Mutational analysis of a nanobody designed against a phosphoesterase

The target was a phosphoesterase from Desulfobacteraceae.

Target sequence: MERLLVFSDLHGYLSAWLTIKALAGRGDAVAIAGDLFDTRYGNYNDPDFAPDQIRSTIADLDFKLFCIYGNCDVEGFFKGFSHELSFKAFDKTIFMHHGHKDTLMIPQGTDIIIQGHTHLPQLEKTQNYIHLNPGSIAVPRNGMPTFAVIDSNSVSLMTLSGEKLASLNF

Starting nanobody, numbered sequentially along the chain: DVQLQASGGGSVQAGGSLRLSCVASQNLSTIYAMGWYRQVPGSQRERVALIAGSNIDYAGSVEGRFTISRDNAKNSIYLQMNNLKPEDSAVYYCRAIARGAYWGQGTQVTVSS

Co-folded model of the target and the binder:
Amino acid sequence: MERLLVFSDLHGYLSAWLTIKALAGRGDAVAIAGDLFDTRYGNYNDPDFAPDQIRSTIADLDFKLFCIYGNCDVEGFFKGFSHELSFKAFDKTIFMHHGHKDTLMIPQGTDIIIQGHTHLPQLEKTQNYIHLNPGSIAVPRNGMPTFAVIDSNSVSLMTLSGEKLASLNF
Amino acid sequence: DVQLQASGGGSVQAGGSLRLSCVASQNLSTIYAMGWYRQVPGSQRERVALIAGSNIDYAGSVEGRFTISRDNAKNSIYLQMNNLKPEDSAVYYCRAIARGAYWGQGTQVTVSS
């Protein structure tokens, strides 16, 4: 794994999903901090809303996927995610949650917290960990499609056009 | 925002071909998903084809007959429509990811039997 590409809150938009697949290259893994499908509240009047087609590709991805449910996802639509996920990358312990639940128990030893839900990018360092929200490439509340990149050296917030908005080195 | 201008519509007999063009006002990265959608009056818009880099998705009703492509030097995407059928008659729109709900004007395609 050379990079972890971090996204959130696609809300079932197929164009956003195709963009993720185009961004993910050799040596990349992808993390999605919830609301991938949004079959609970999705905009079925938008012709880009196609959670069934996103779901049909999950088994055959060319990259490793770390994904959790968000508050807009329905477990019956796609089984196989959890509501929170802890995993290791680049010698860091990463804890991913969506950010919609009232109670949160951060595992001891967590280096990086990834969340979504707000559709707004955030990158900050606290005394105990780095807190990352990649924002949304599909439905950004600030009108700016964003994602994040984690590698062996840093965590960076990126615009979809390739501009680096923020970075924190390890 | 990026503005998109669709063109190339017209009238053709069934079995014929047309090529639609969509020009962006600014240079877009090839990873930006762009695509074609269509609408018959009184119906919801439907997805026709999407492209992002080398990733392409077609609606089942047009697969094998339509081809989407992108020319980065011209800031354009295209839809080559072959073996056209009367049910392909619609207003065709192009869209890029994160453009919001505004569709602008499309280009009319009319296929006569």
């Amino acid at each position: 794994m050379e990079r972890l590409l971090v996204f959130s809150d696609l809300h079932g938009y197929l164009s956003a999903w195709l963009t993720i697949k185009a961004l993910a290259g050799r040596g990349d893994a992808v993390a999605i901090a919830g609301d991938l499908f949004d079959t609970r509240y999705g905009n079925y009047n938008d012709p880009d809303f196609a959670p069934d087609q996103i779901r049909s590709t999950i088994a055959d991805l060319d990259f490793k996927l770390f994904c959790i449910y968000g508050n807009c996802d329905v477990e019956g639509f796609f089984k196989g995610f959890s509501h929170e996920l802890s995993f290791k990358a680049f010698d860091k312990t990463i804890f991913m949650h969506h950010g919609h639940k009232d109670t949160l128990m951060i595992p001891q030893g967590t280096d990086i917290i990834i969340q979504g839900h707000t559709h707004l990018p955030q990158l900050e360092k606290t005394q105990n960990y780095i807190h990352l929200n990649p924002g949304s490439i599909a439905v950004p509340r600030n009108g700016m499609p964003t994602f994040a990149v984690i590698d062996s050296n840093s965590v960076s917030l990126m615009t979809l056009s390739g501009e680096k908005l923020a970075s924190l080195n390890f | 925002d990026v503005q998109l201008q669709a063109s190339g519509g017209g009238s053709v007999q069934a079995g014929g071909s047309l090529r639609l063009s969509c020009v962006a006002s600014q240079n877009l990265s090839t990873i930006y998903a762009m695509g074609w959608y269509r609408q018959v009056p009184g119906s919801q818009r439907e997805r026709v084809a999407l492209i992002a880099g080398s990733n392409i998705d077609y609606a089942g009703s047009v697969e094998g007959r339509f081809t989407i492509s992108r020319d980065n030097a011209k800031n354009s995407i295209y839809l080559q429509m072959n073996n056209l059928k009367p049910e392909d008659s619609a207003v065709y729109y192009c869209r890029a990811i994160a453009r919001g709900a505004y569709w602008g004007q499309g280009t009319q395609v009319t296929v006569s039997s």

Nothing was measured in the laboratory; every structure and outcome was a computational prediction.

1. The first variant, L50H+G53M in CDR2, was expected to be a much weaker binder than the starting design, which remained the incumbent. Binder L50 had rested against target helix residues L14, S15 and L18, while G53 grazed target A22. The variant could not be placed reliably on the target. A polar histidine may suit that leucine-rich surface poorly, but the two mutations were not separated.

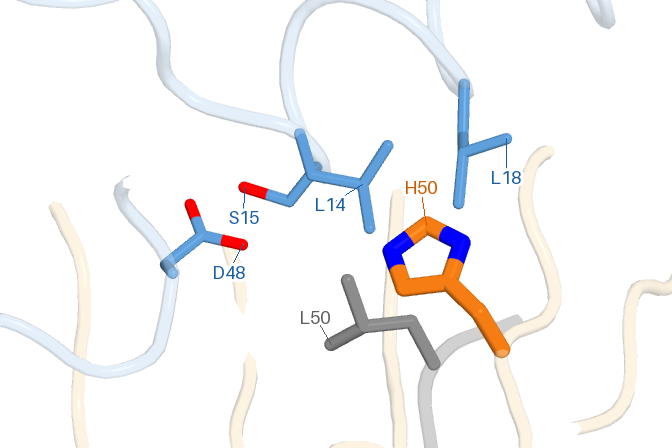
L50H is shown beside target L14, S15, L18 and D48, with the old side chain gray, the new one orange and target residues blue. Each close-up shows one of several predicted models, with close polar atoms joined by dashes; some don't hold up in repeat predictions, and the text doesn't count them.

2. Predicted binding was also far weaker for G53R+N55A in CDR2. In the incumbent, binder G53 lay at the edge of target A22 and N55 leaned on target K21. No dependable model of the new complex emerged. An arginine near that lysine might be repelled, and alanine would offer it less surface, though neither explanation was tested alone.

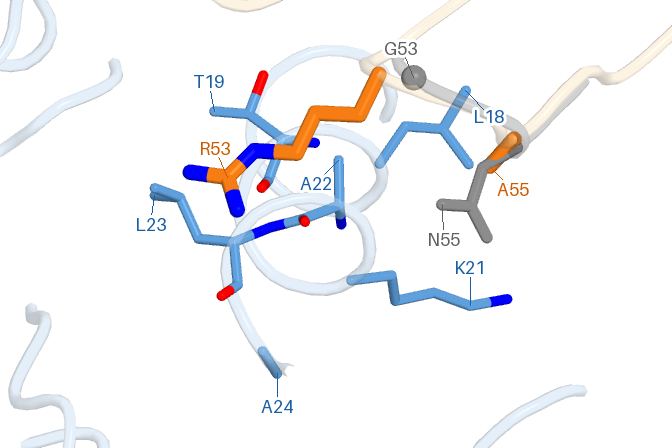
G53R+N55A is laid onto the earlier design's pose, near target L18, T19, K21, A22 and L23.

3. A33R, in CDR1, was predicted to be very harmful. The binder's alanine had sat against target S15, and with arginine the binding geometry became uncertain. A position so near the target helix probably lacks room for a long side chain.

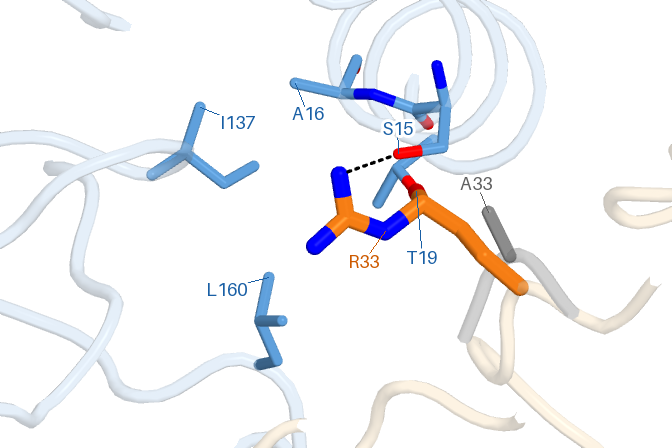
A33R is shown with target S15, A16, T19, I137 and L160.

4. N55E+R99N, spanning CDR2 and CDR3, had much higher predicted affinity and became the incumbent. Where binder N55 had met only target K21, E55 formed a salt bridge with that lysine and also lay against L18 and A22. Binder R99 had lacked a stable partner, and N99 merely brushed target G143 and P145. Elsewhere, binder D57 gained contact with target L18, while I31 lost its backbone hydrogen bond to target T19 and its packing against A22 and L23. The new charge pair is a plausible cause, but removing R99 may also have contributed.

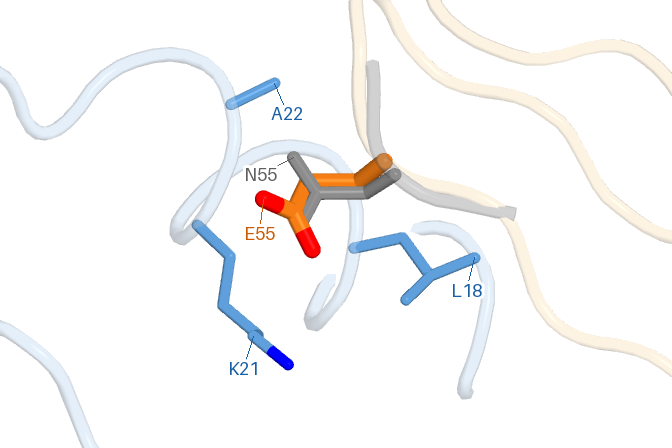
N55E is shown with target L18, K21 and A22.

5. Against the new incumbent, A52M+G53R in CDR2 was expected to hurt severely. Binder A52 had packed against target L18, with G53 just reaching target A22, and the variant yielded no trustworthy pose. Two large side chains may have crowded a turn that ran close to the helix.

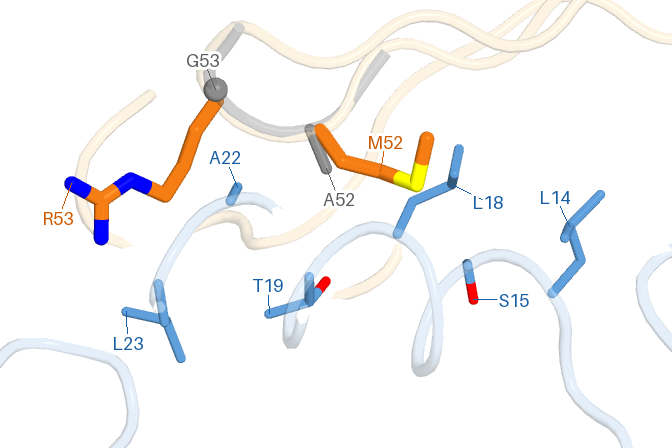
A52M+G53R is overlaid on the earlier design's pose, alongside target L14, S15, L18, T19, A22 and L23.

6. L50W+R95Y, in CDR2 and CDR3, gave far lower predicted affinity. Binder L50 had contacted target L14 and L18, and R95 had formed a salt bridge with D46 in a target loop. The new contacts could not be assigned with confidence. Tryptophan may be too bulky and tyrosine cannot supply the positive charge, so either could account for the decline.

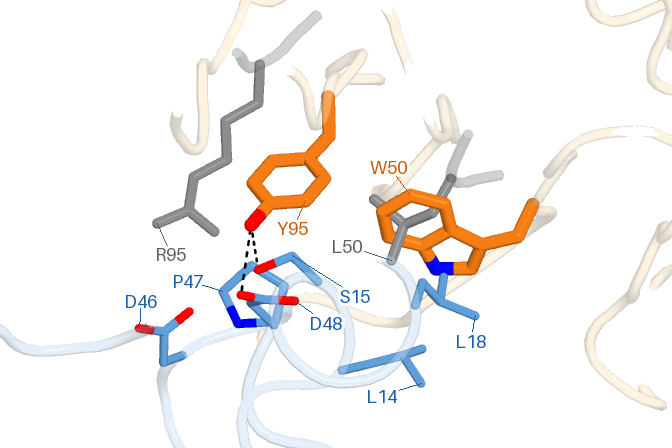
L50W+R95Y is shown with target L14, S15, L18, D46, P47 and D48.

7. The CDR2 mutation D57S was predicted to be harmful. The aspartate had touched target L14, L18 and Q53 and hydrogen-bonded to Q53, whereas the shorter serine only skimmed all three. Binder framework residue R47 gained a hydrogen bond to Q53, which apparently did not make up for losing the carboxylate.

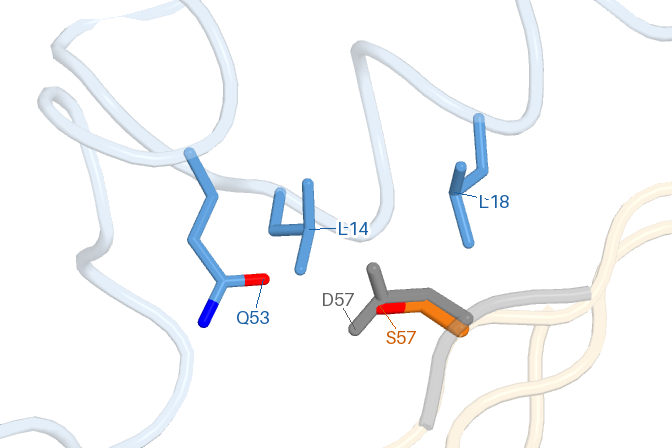
D57S is shown with target L14, L18 and Q53.

8. With N99I in CDR3, predicted binding was stronger, and the mutation was carried forward. The asparagine had lightly touched target G143 and P145, and the isoleucine made no persistent contact, so local packing did not explain the gain. Binder I31 recovered its backbone hydrogen bond to target T19 and its contacts with A22 and L23, while D57 loosened from target L14. The benefit may have been indirect, through the shape of the binder's loops.

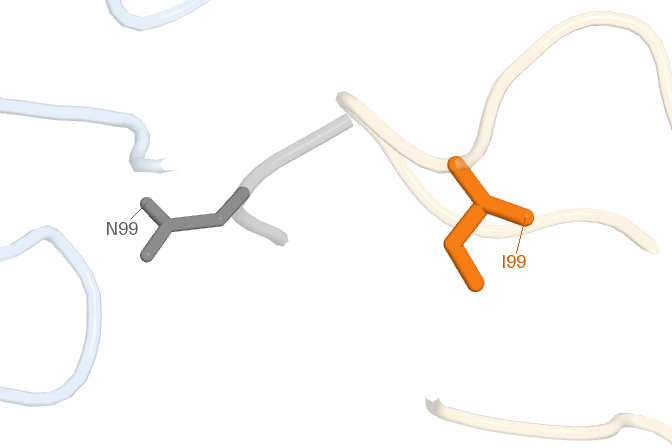
N99I is shown with the old binder laid onto the new pose and no target residue near enough to draw.

9. S29D+R95S, in CDR1 and CDR3, was expected to be a weaker binder. Binder S29 had grazed target L160 and S161, and R95 had paired with target D46; neither replacement held a steady contact. Binder R45 lost its packing on target P47, R47 its hydrogen bond to the P47 backbone, and A33 its backbone bond to target T19. New contacts from binder Q44 to target N45 and from I97 to target D48 did not compensate. The missing salt bridge was the likelier cause, although it was not isolated here.

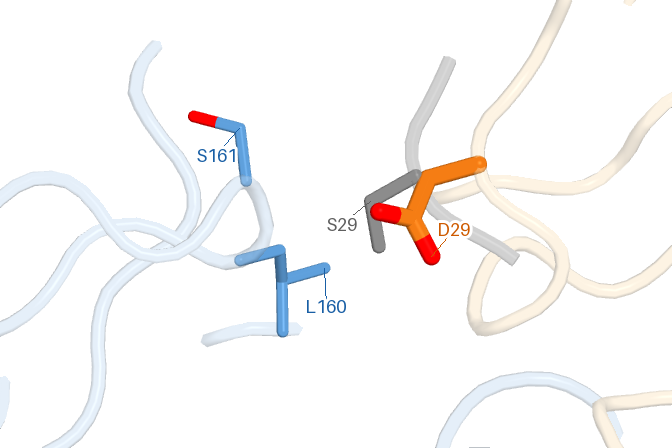
S29D is shown with target L160 and S161.

10. Predicted affinity fell sharply with S29Q+A33F in CDR1. Binder Q29 gave up the serine's faint contact with target L160 and S161. F33 still met target S15 but lacked the alanine's backbone hydrogen bond to T19. Binder I31 also lost its bond to T19 and its packing on target A22, and L50 drew away from S15. Together with A33R, this suggested that bulk at position 33 pushes CDR1 off the helix, though S29Q may have shared the blame.

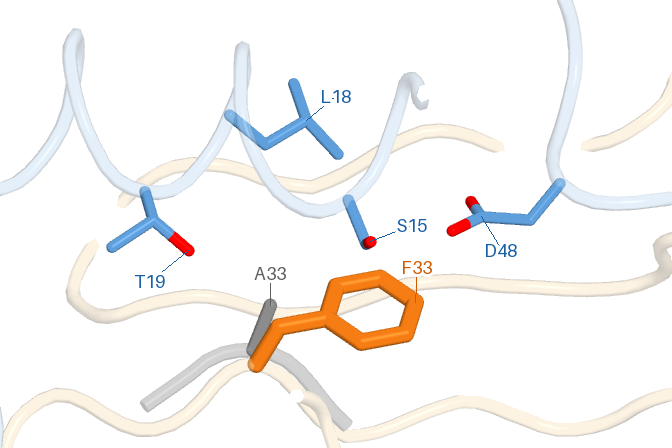
A33F is shown with target S15, L18, T19 and D48.

11. On its own, G53R in CDR2 was expected to hurt. Unlike the glycine, which scarcely reached target A22, the arginine lay against A22 and L23 and hydrogen-bonded to the backbone of target L160. However, the binder shifted: D57 gained contact with target L14 and Q53, while I31 lost its hold on target T19, A22 and L23. The arginine seems to have won its contacts by displacing I31.

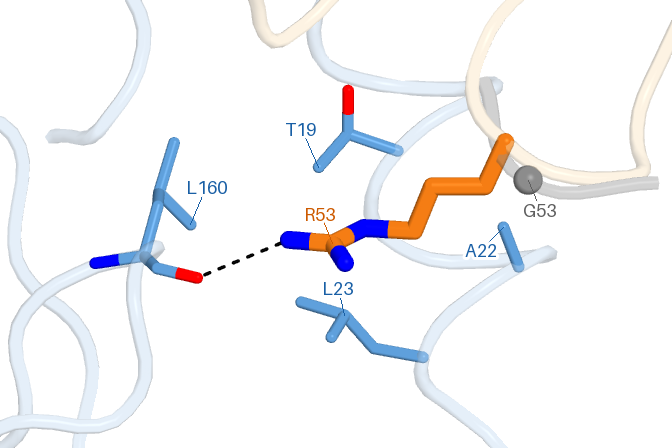
G53R is shown with target T19, A22, L23 and L160.

12. S29D+I97L, in CDR1 and CDR3, was predicted to be harmless but no improvement, so the incumbent stood. Binder D29 settled against target S161, which the serine had only brushed. L97 kept the isoleucine's contact with target A16 but not those with I137 and L160. The bond from binder A33 to target T19 and the packing of D57 on target L18 also disappeared. Either both mutations were tolerated or their effects cancelled.

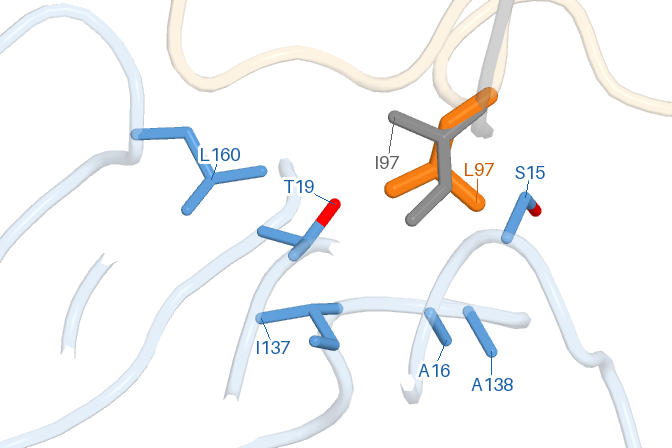
I97L is shown with target S15, A16, T19, I137, A138 and L160.

13. L50F, in CDR2, made predicted binding much weaker. Phenylalanine retained the leucine's contacts with target L14, S15 and L18 and extended to D48. Yet binder A33 lost its backbone bond to target T19, and R47 its packing on target P47. As histidine and tryptophan had also appeared in poor variants, an aromatic ring may fit this space less well than leucine, despite touching more of the target.

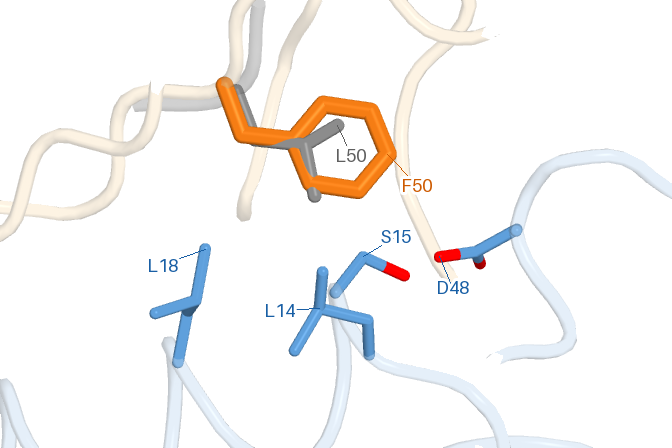
L50F is shown with target L14, S15, L18 and D48.

14. The CDR3 variant R95V was expected to be a far weaker binder. The salt bridge to target D46 vanished, and valine found no lasting partner. As in variant 9, binder R45 and R47 lost interactions with target P47, and A33 its bond to target T19. Binder Y37 gained a hydrogen bond to the P47 backbone, and D57 and I99 reached target Q53 and P145, respectively. This single mutation isolated the value of R95, whose charge pair probably anchors the target loop.

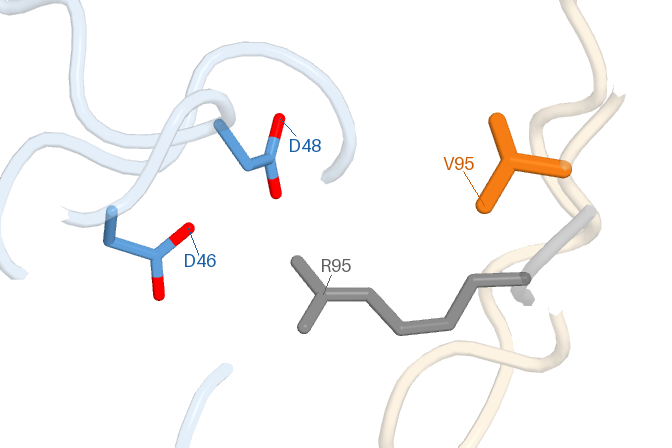
R95V is shown with target D46 and D48.

15. Y32R+I56T, in CDR1 and CDR2, was predicted to be helpful and replaced the incumbent. Binder R32 rested on target L160 as the tyrosine had, and T56, like the isoleucine, only grazed target L18. The differences lay elsewhere: binder I97 gained contact with target A138 and A98 with target P140, while D57 eased off L18. Closer seating of CDR3 may explain the gain, which could not be assigned to either mutation.

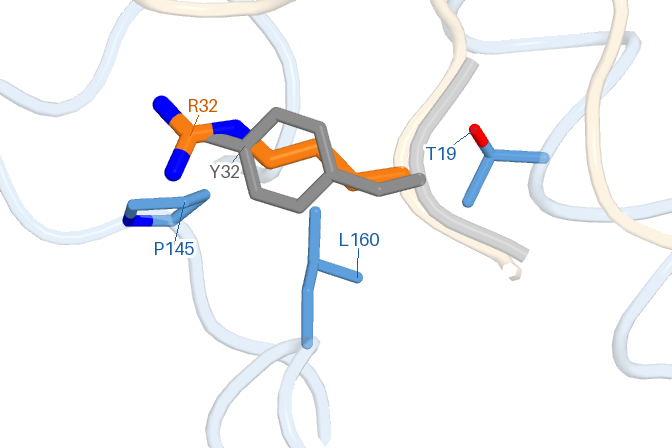
Y32R is shown with target T19, P145 and L160.

16. For D57V in CDR2, predicted affinity was much lower. Aspartate and valine both made only glancing contact with target L14, L18 and Q53, so local contacts did not explain the result. Farther away, binder S29 lost a hydrogen bond to the backbone of target L160, and I31 lost its bond to target T19 and its packing on L23. Since serine was also unfavorable, the negative charge at position 57 may matter.

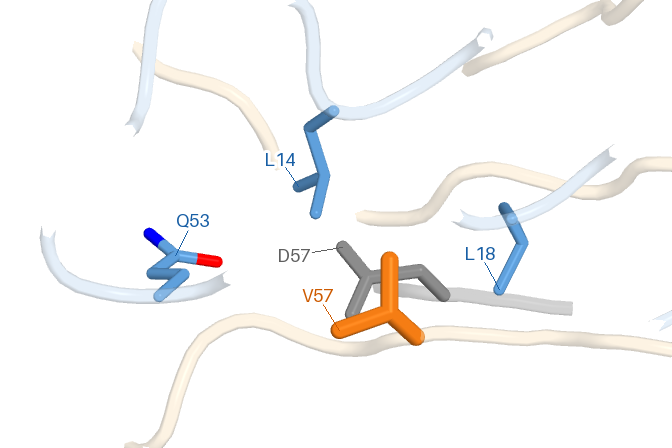
D57V is shown with target L14, L18 and Q53.

The best design overall was variant 15, which carried Y32R+N55E+I56T+R99I relative to the start. Its interface was modelled with confidence, and it was expected to bind far more strongly than the starting nanobody.

Final sequence: DVQLQASGGGSVQAGGSLRLSCVASQNLSTIRAMGWYRQVPGSQRERVALIAGSETDYAGSVEGRFTISRDNAKNSIYLQMNNLKPEDSAVYYCRAIAIGAYWGQGTQVTVSS

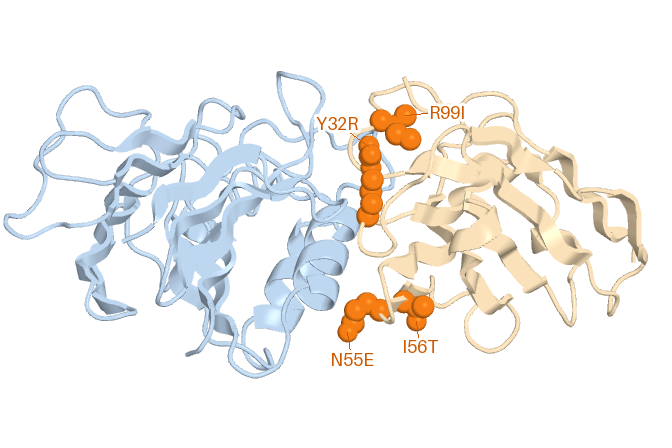
The final complex is shown with the target pale blue, the binder pale orange and the side chains that differ from the start as orange spheres.

The predictions favored a binder that held both the target's L14 to L23 helix and its N45 to D48 loop. At the loop, they favored a positively charged R95 opposite target D46, with framework residues Y37, R45, R47 and W103, which were never varied, around target P47. Along the helix, they favored a small A33, an aliphatic L50 and an acidic D57, with the backbones of I31 and A33 bonded to target T19. Binder E55 lay against target L18, K21 and A22, although it arrived with another mutation and its salt bridge was absent from the final model. Binder R32 covered target L160, while I97 and A98 met the nonpolar target residues A16, I137, A138, P140 and P145. Isoleucine was preferred to asparagine at position 99.

The predictions argued against aromatic rings at binder position 50, large side chains at 33 and 53 (and possibly 52), and removing the charge at 57 or 95. Extra contacts from a larger residue, as in G53R and L50F, did not improve predicted binding when CDR1 lost part of its grip on the helix.